The target is the iron-sulfur metabolism associated protein SufE from Actinomycetota: MSDMPPKLAEIVDEFAAAPRDVVLEMLLEFSDEMPPLPAELRGHEGMEQVPECQTQFFLSAEVRPDDTVQTWFDCPPEAPTTRAFAGILAEGLAGATTSEILAVPDDLYSRMGLATAISPLRIRGGTAILARLKRQIRDQQ

The starting binder is a 113-residue nanobody: DVQLQASGGGSVQAGGSLRLSCVASQNIDDKWLMGWYRQVPGSQRERVALIYRERTYYAGSVEGRFTISRDNAKNSIYLQMNNLKPEDSAVYYCRAARRGVYWGQGTQVTVSS

This is the structural model for those sequences.
């Protein structure tokens, strides 16, 4: 049984069953659908850069009073695989609580079977995104 | 939420044919990864055939004998199973995936020698 957010668990299951070329198309779709930053965050004020990524990737997490978490990400369109990791988290974590997000396995992207389609370096970047997101959440508890 | 209803199973002698159908409760389009899986008691479900857009994928054990197809007007996928072998006996499940994963109830296929 997964204690992680139900929507993220479903996305994981969808990727895990997909053939390699379908995985790549799914990643591009998540990349295209990564939500834009609100106006007040477009200068990346208060956002954390993720140096493990091969590109200028930024994230922030806000724990709300009701224990749900708002996430924000920014990633250049020229880095679609890295951008896709953000798109997956933006959709999969929407409305999730701190406990659900902290329950997400650190090897999330490996469980999705992405190693068959993308490089270990890109997977390490995705792992770092998740780890830094969780740390921001823990720091607000 | 998507409900999937599989049908078309039955008993057949080796060398025979069956056609499985799976009907979705809402519109499916080319962005849905659709497929058939099968399971014998005591084993994991194994992937048999998938369809995504116009591309099809088959397990090696069924390639050349099984054909997956999609009819979006009927919200349906099909599995044409030819030259059936006793090893094909299993419960067959349809699966749909699009920003979520949905399974149908199984339909039994039994192939006697």
């Amino acid at each position: 049984m997964s204690d992680m957010p139900p929507k993220l668990a479903e996305i994981v299951d969808e990727f895990a069953a997909a053939p390699r070329d379908v995985v790549l198309e799914m990643l591009l779709e998540f990349s295209d659908e990564m939500p834009p930053l609100p106006a007040e965050l477009r200068g990346h004020e208060g956002m954390e850069q993720v140096p493990e990524c091969q590109t200028q990737f930024f994230l922030s997490a806000e724990v709300r009073p009701d224990d749900t978490v708002q996430t924000w990400f920014d990633c250049p369109p020229e880095a679609p695989t890295t951008r896709a990791f953000a798109g997956i988290l933006a959709e999969g974590l929407a409305g999730a609580t701190t406990s659900e997000i902290l329950a997400v396995p650190d090897d999330l992207y490996s469980r999705m079977g992405l190693a068959t389609a993308i490089s270990p370096l890109r997977i390490r970047g995705g792992t770092a995104i998740l780890a830094r997101l969780k740390r921001q959440i823990r720091d607000q508890q | 939420d998507v409900q999937l209803q599989a049908s078309g199973g039955g008993s057949v002698q080796a060398g025979g044919s069956l056609r499985l159908s799976c009907v979705a409760s809402q519109n499916i389009d080319d962005k849905w990864l659709m497929g058939w899986y099968r399971q014998v008691p005591g084993s994991q479900r194994e992937r048999v055939a998938l369809i995504y857009r116009e591309r099809t994928y088959y397990a090696g054990s069924v390639e050349g004998r099984f054909t997956i197809s999609r009819d979006n007007a009927k919200n349906s996928i099909y599995l044409q199973m030819n030259n059936l072998k006793p090893e094909d006996s299993a419960v067959y499940y349809c699966r749909a995936a699009r920003r979520g994963v949905y399974w149908g109830q199984g339909t039994q296929v039994t192939v006697s020698s």

The site on SufE is mostly helical and strongly acidic, lined by Glu10, Asp13, Glu14, Asp21, Glu25, Glu29, Glu33 and Glu91. Among these charges lie nonpolar Ile11, Ala17, Val22, Met26 and Phe30, plus Ala18 and Pro19 in a loop.

All structures and binding outcomes here come from computation, not measurement. Each mutant is built on and compared with the current lead, initially the starting nanobody. Numbering is sequential along each chain and follows no antibody scheme.

What does p.Arg99Gly do in CDR3? Result: It is expected to hurt binding badly. The binder's Arg99 forms salt bridges with target Glu29, Glu33 and Glu91, rests against Phe30 and hydrogen-bonds to Glu14 through its backbone. With glycine, no reliable binding arrangement emerges, suggesting that the long, positive side chain anchors the loop among these acids.

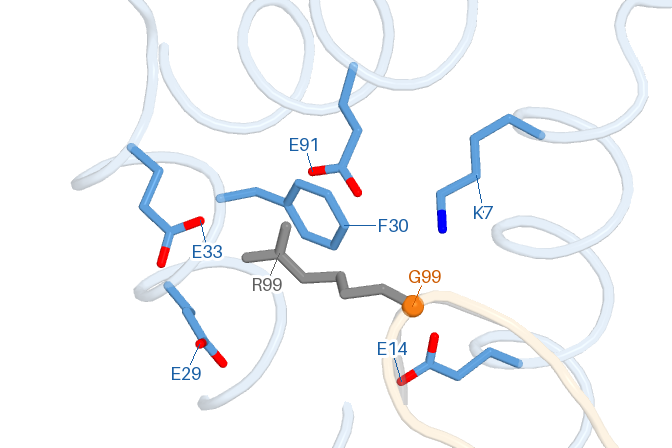
Mutation p.Arg99Gly, with the old residue in gray, the new in orange, and target residues including Glu29, Phe30, Glu33 and Glu91 in blue. In every panel, a dashed line is a polar contact in that particular model; only those that persist from model to model count as bonds in the text.

How does p.Arg55Trp/p.Arg99Tyr fare? Result: This pair is expected to hurt a great deal. In CDR2, Arg55 pairs with target Asp21 and Glu25, so the mutant trades two salt-bridging residues for neutral aromatics. It cannot be placed on SufE with confidence, and losing the binder's Arg99 may be enough to explain that.

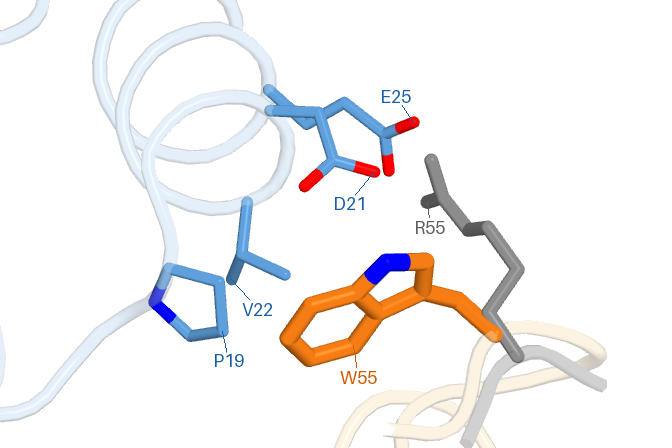
Mutation p.Arg55Trp beside target Pro19, Asp21, Val22 and Glu25.

What about p.Lys31Tyr/p.Leu33Met in CDR1? Result: Together they are expected to hurt severely. In the current lead, Lys31 only grazes target Glu29, while Leu33 sits against target Ala18. The mutant has no dependable docked structure, a larger effect than those modest contacts explain.

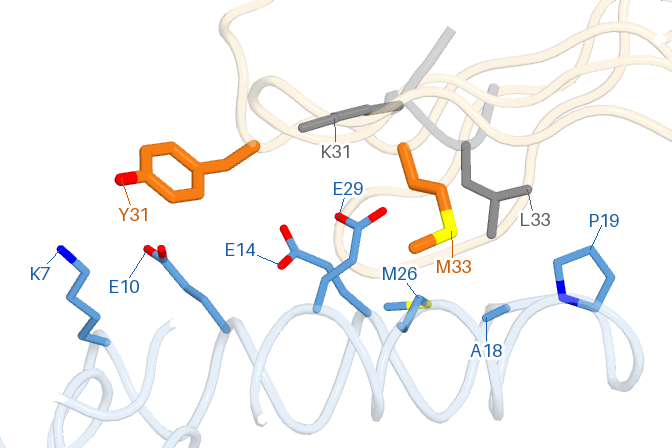
Mutations p.Lys31Tyr/p.Leu33Met near target Glu14, Ala18, Met26 and Glu29.

What happens with p.Arg55Val/p.Tyr57His in CDR2? Result: The pair is expected to help, and this mutant becomes the current lead. Val55 replaces the salt bridges to target Asp21 and Glu25 with simple packing. His57 keeps tyrosine's contact with target Pro19 and its hydrogen bond to Asp21, but no longer reaches Val22.

Elsewhere, binder Lys31 gains a salt bridge to target Glu33, binder Leu33 shifts from target Ala18 to Val22, and CDR3 loses contacts with target Asp13 and Glu14. Smaller side chains may let the nanobody settle differently, though neither mutation can take the credit alone.

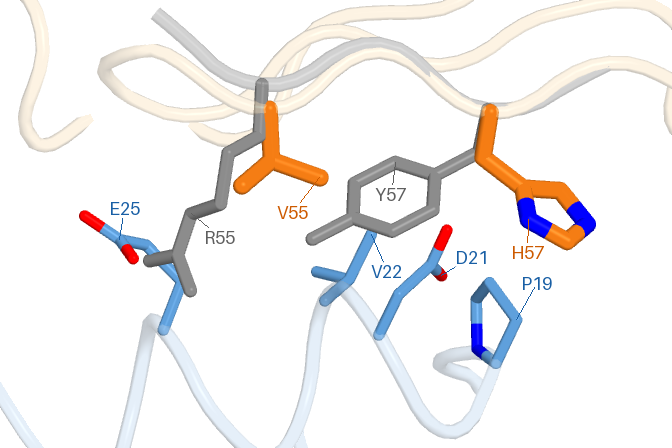
Mutations p.Arg55Val/p.Tyr57His with target Pro19, Asp21, Val22 and Glu25.

How does the same loop take p.Val55His/p.Thr56Lys? Result: The change is expected to hurt considerably. His55 only brushes target Asp21 and Glu25, where valine packs against both. Lys56 finds no lasting partner in place of threonine's faint touch on target Asp21, and binder His57 stops packing there too. Extra positive charge seems of little use unless it reaches an acid.

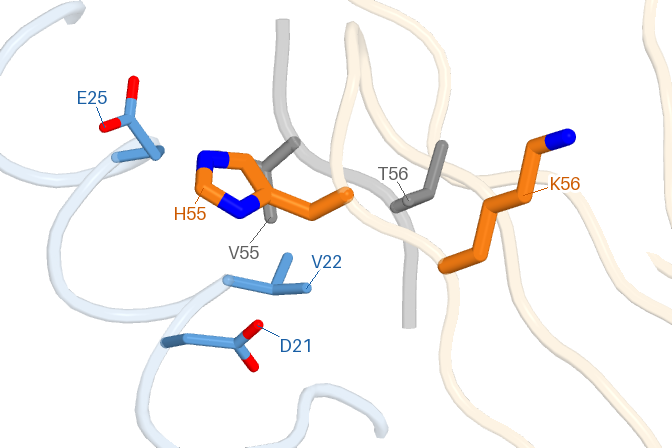
Mutations p.Val55His/p.Thr56Lys near target Asp21, Val22 and Glu25.

What comes of p.Thr56Ile/p.Arg95Trp? Result: These mutations are expected to help, and both join the current lead. In CDR3, Trp95 lies against target Ala17, which arginine hardly reaches, while Ile56 in CDR2 makes no steady target contact. Binder Lys31 adds a salt bridge to target Glu29 and binder Leu33 regains target Ala18, although binder Tyr52 loses a hydrogen bond to target Glu29. Covering alanine's methyl group with a broad ring is a plausible benefit, but tryptophan is not tested alone.

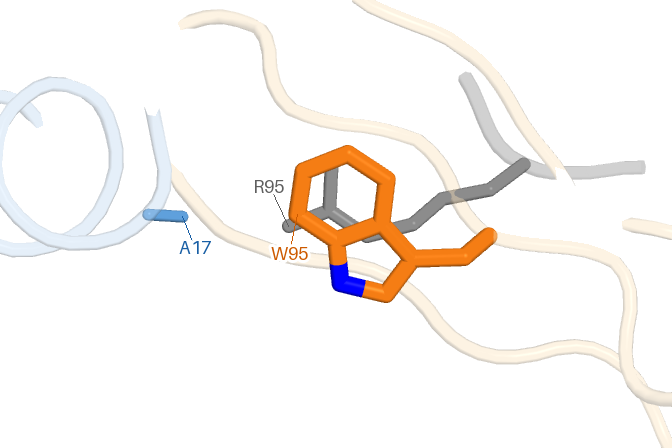
Mutation p.Arg95Trp next to target Ala17.

What is the effect of p.Leu33Arg/p.Tyr52Pro? Result: It is expected to hurt sharply. Leu33 covers target Ala18 and Val22, and Tyr52 lies across target Val22, Glu25 and Met26. The mutant has no convincing bound position. Likely reasons are a charge on a nonpolar patch, the missing ring, and proline's constraint on the CDR2 backbone.

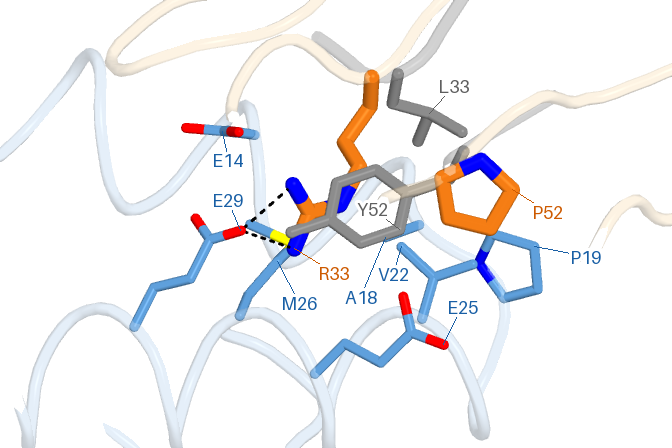
Mutations p.Leu33Arg/p.Tyr52Pro with target Ala18, Val22, Glu25 and Met26.

And p.Lys31Arg/p.Arg99Tyr? Result: This combination is expected to hurt greatly. Arg31 keeps lysine's salt bridges to target Glu29 and Glu33 and adds Glu91. Tyr99, however, retains only the backbone hydrogen bond to target Glu14, giving up salt bridges to Glu14 and Glu91 and packing against Phe30. Neighboring binder Gly100 and Val101 lose contacts as well, so the extra CDR1 bridge apparently cannot make up for a loosened CDR3.

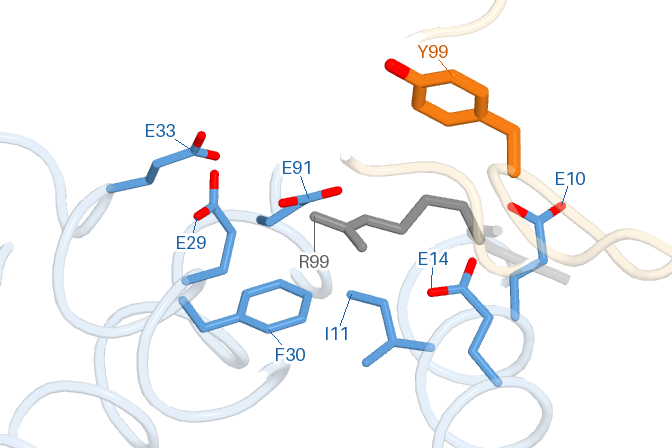
Mutation p.Arg99Tyr among target Glu14, Phe30, Glu33 and Glu91.

What does p.Trp95Phe/p.Ala97Asn do to CDR3? Result: The two are expected to hurt substantially. Trp95 and Ala97 sit against target Ala17 and Glu14, respectively, and the mutant's placement is uncertain. The smaller ring may cover too little, or asparagine may crowd a spot that fits alanine.

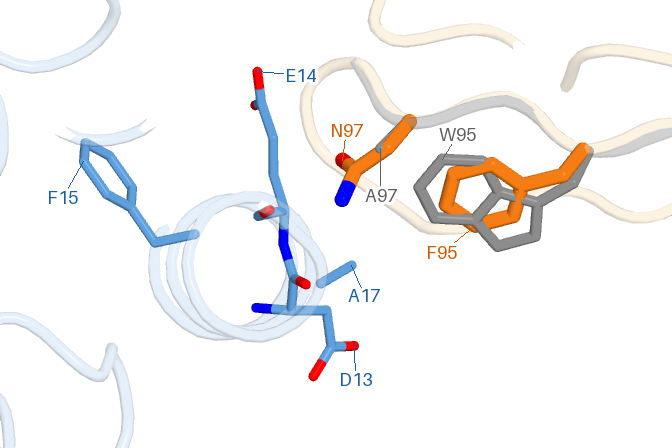
Mutations p.Trp95Phe/p.Ala97Asn near target Asp13, Glu14 and Ala17.

How does p.Arg98Lys/p.Arg99Val compare? Result: It is expected to hurt by a wide margin. The nanobody adopts a different pose, with Lys98 bridging to target Glu10 where Arg98 pairs with target Glu29. Val99 merely skims target Asp13. Being short and neutral, valine cannot reproduce arginine's salt bridges.

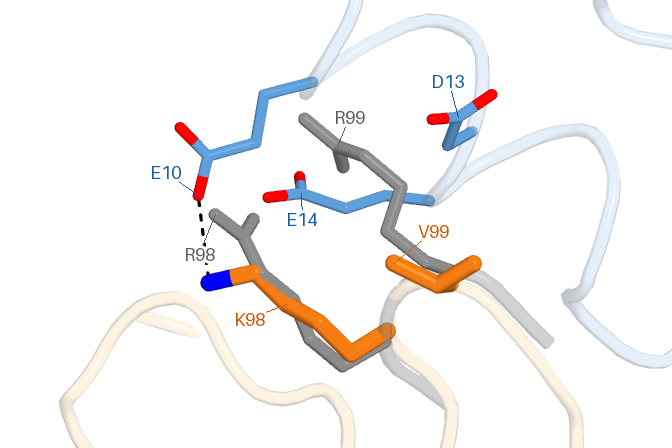
Mutations p.Arg98Lys/p.Arg99Val with target Glu10, Asp13 and Glu14.

What follows from p.Lys31Glu/p.Val101Tyr? Result: This pair is expected to hurt heavily. Lys31 pairs with target Glu29 and Glu33, and Val101 leans on target Asp13. No trustworthy complex emerges for the mutant. Glutamate probably repels the acids that lysine attracts, and tyrosine's bulk may add to the trouble.

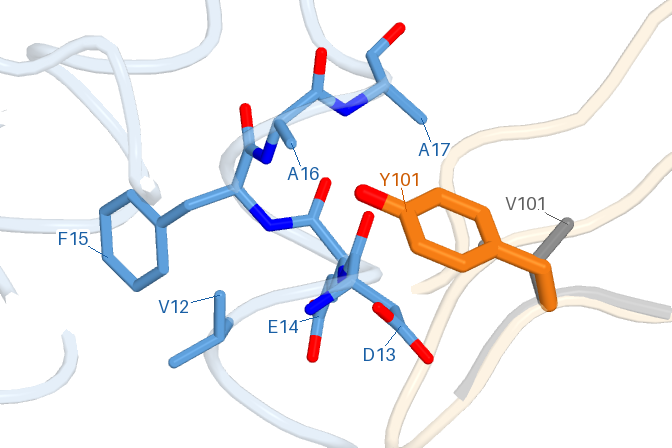
Mutation p.Val101Tyr beside target Asp13, Glu14 and Ala17.

What about p.Leu33Trp on its own? Result: The mutation is expected to hurt badly. Leucine touches target Ala18 and Val22, while tryptophan keeps both, adds Glu14, Ala17 and Met26, and hydrogen-bonds to Glu14. The contacts do not explain the outcome, a reminder that touching more of the target need not improve a design.

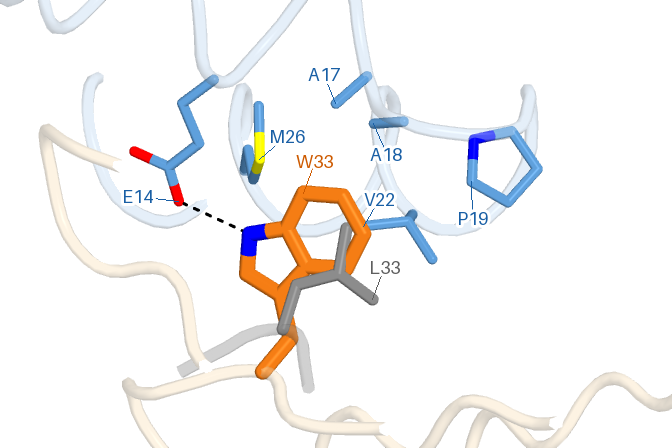
Mutation p.Leu33Trp with target Glu14, Ala17, Ala18, Val22 and Met26.

How does p.His57Tyr/p.Ala97Ser turn out? Result: Together these are expected to hurt markedly. The restored Tyr57 still meets target Pro19 but lacks the hydrogen bond to Asp21, and Ser97 has only a glancing contact with target Glu14, where alanine packs. Binder Gly100 also loses its backbone bond to target Glu10. Tyrosine does bond to target Asp21 in the starting design, so its behavior seems to depend on its surroundings.

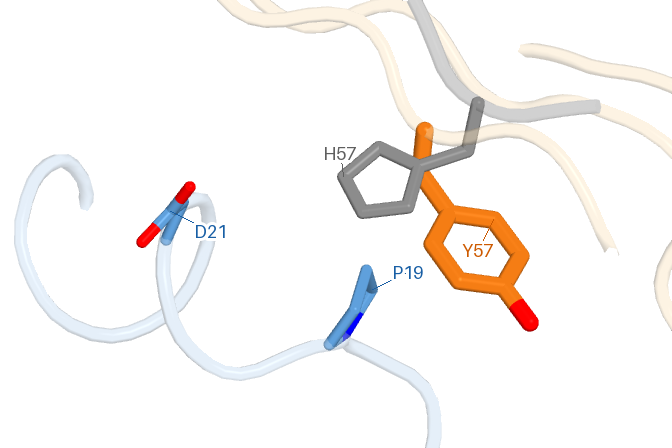
Mutation p.His57Tyr next to target Pro19 and Asp21.

What happens to CDR2 with p.Tyr52Ile/p.Val55Leu? Result: The change is expected to hurt a great deal. Leu55 packs against target Asp21 and Val22, which valine scarcely reaches in the current lead. Ile52, though, keeps only target Glu25, letting go of Val22 and Met26, and binder Lys31 loses its bridge to target Glu29. The missing aromatic ring is the likelier cause.

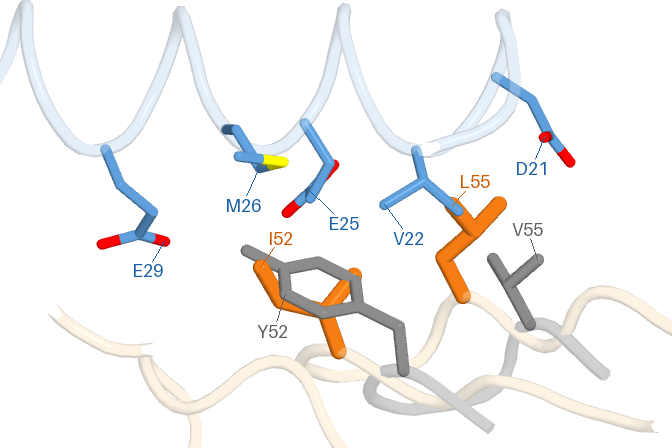
Mutations p.Tyr52Ile/p.Val55Leu near target Asp21, Val22, Glu25 and Met26.

What does p.Tyr52Ser do alone? Result: It is expected to hurt severely. Serine hydrogen-bonds to target Glu25 but gives up the ring's packing across Val22, Glu25 and Met26, and binder His57 loses its bond to target Asp21. A small polar group appears to be a poor substitute for that broad surface.

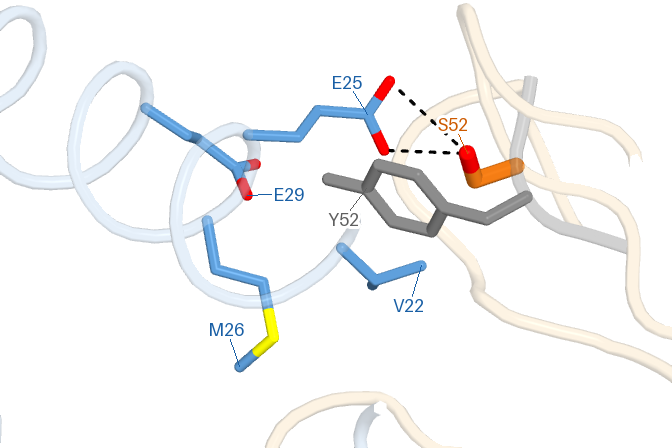
Mutation p.Tyr52Ser with target Val22, Glu25, Met26 and Glu29.

How does p.Val55Ile fare? Result: This mutation is expected to help, and it is carried into the current lead. One extra carbon turns valine's faint contact with target Asp21 and Val22 into packing. Isoleucine probably fills a small gap while preserving valine's branched shape.

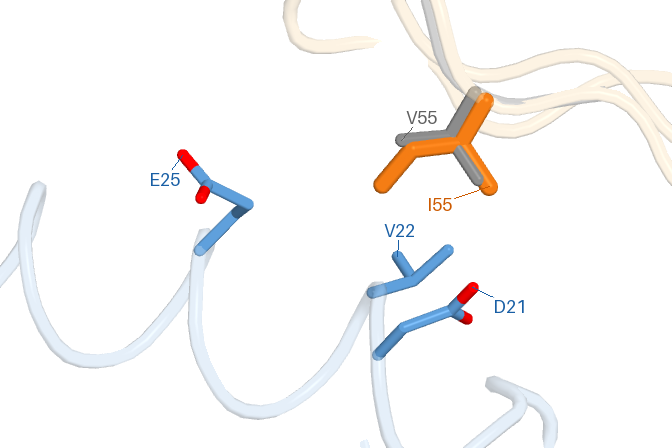
Mutation p.Val55Ile beside target Asp21, Val22 and Glu25.

The best design overall carries p.Arg55Ile/p.Thr56Ile/p.Tyr57His/p.Arg95Trp and is predicted to bind far better than the starting nanobody: DVQLQASGGGSVQAGGSLRLSCVASQNIDDKWLMGWYRQVPGSQRERVALIYREIIHYAGSVEGRFTISRDNAKNSIYLQMNNLKPEDSAVYYCWAARRGVYWGQGTQVTVSS

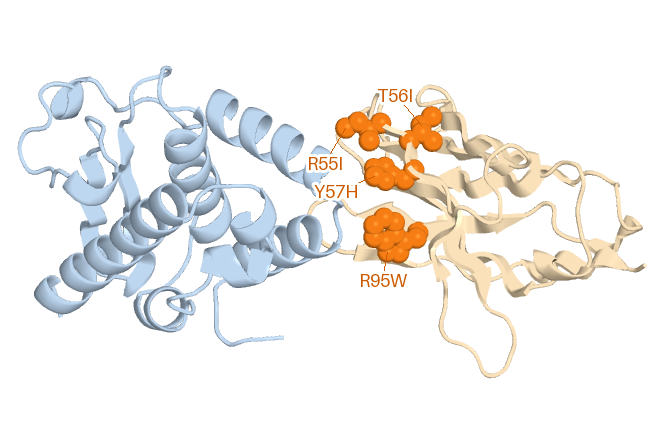
The whole final complex, with the target in pale blue, the binder in pale orange and the side chains that differ from the start as orange spheres.

Against this face of SufE, the predictions favor well-placed positive charges around a snug nonpolar patch. Binder Arg99 reaches target Glu14 and Glu91 while lying against Ile11 and Phe30. Binder Lys31 and Arg53 pair with target Glu33 and Glu25, respectively, although Arg53 is never varied.

For packing, they favor a medium-sized leucine at binder position 33 over target Ala18 and Val22, an aromatic tyrosine at 52 across target Val22, Glu25 and Met26, and a branched isoleucine at 55 against target Asp21 and Val22. Support for binder His57 at target Pro19 and Asp21, and for binder Trp95 over target Ala17, comes only from paired mutations, and binder Ile56 has no clear interface role. The binder's compact Ala97, Gly100 and Val101 hold CDR3 along target Glu14, Glu10 and Asp13.

The predictions argue most directly against removing the binder's Arg99, shrinking Tyr52 or enlarging Leu33 to tryptophan, and less directly against an acid at position 31 or a charge at 33. Acidic as the target is, not every arginine needs to stay: the favored design has hydrophobic side chains at both 55 and 95.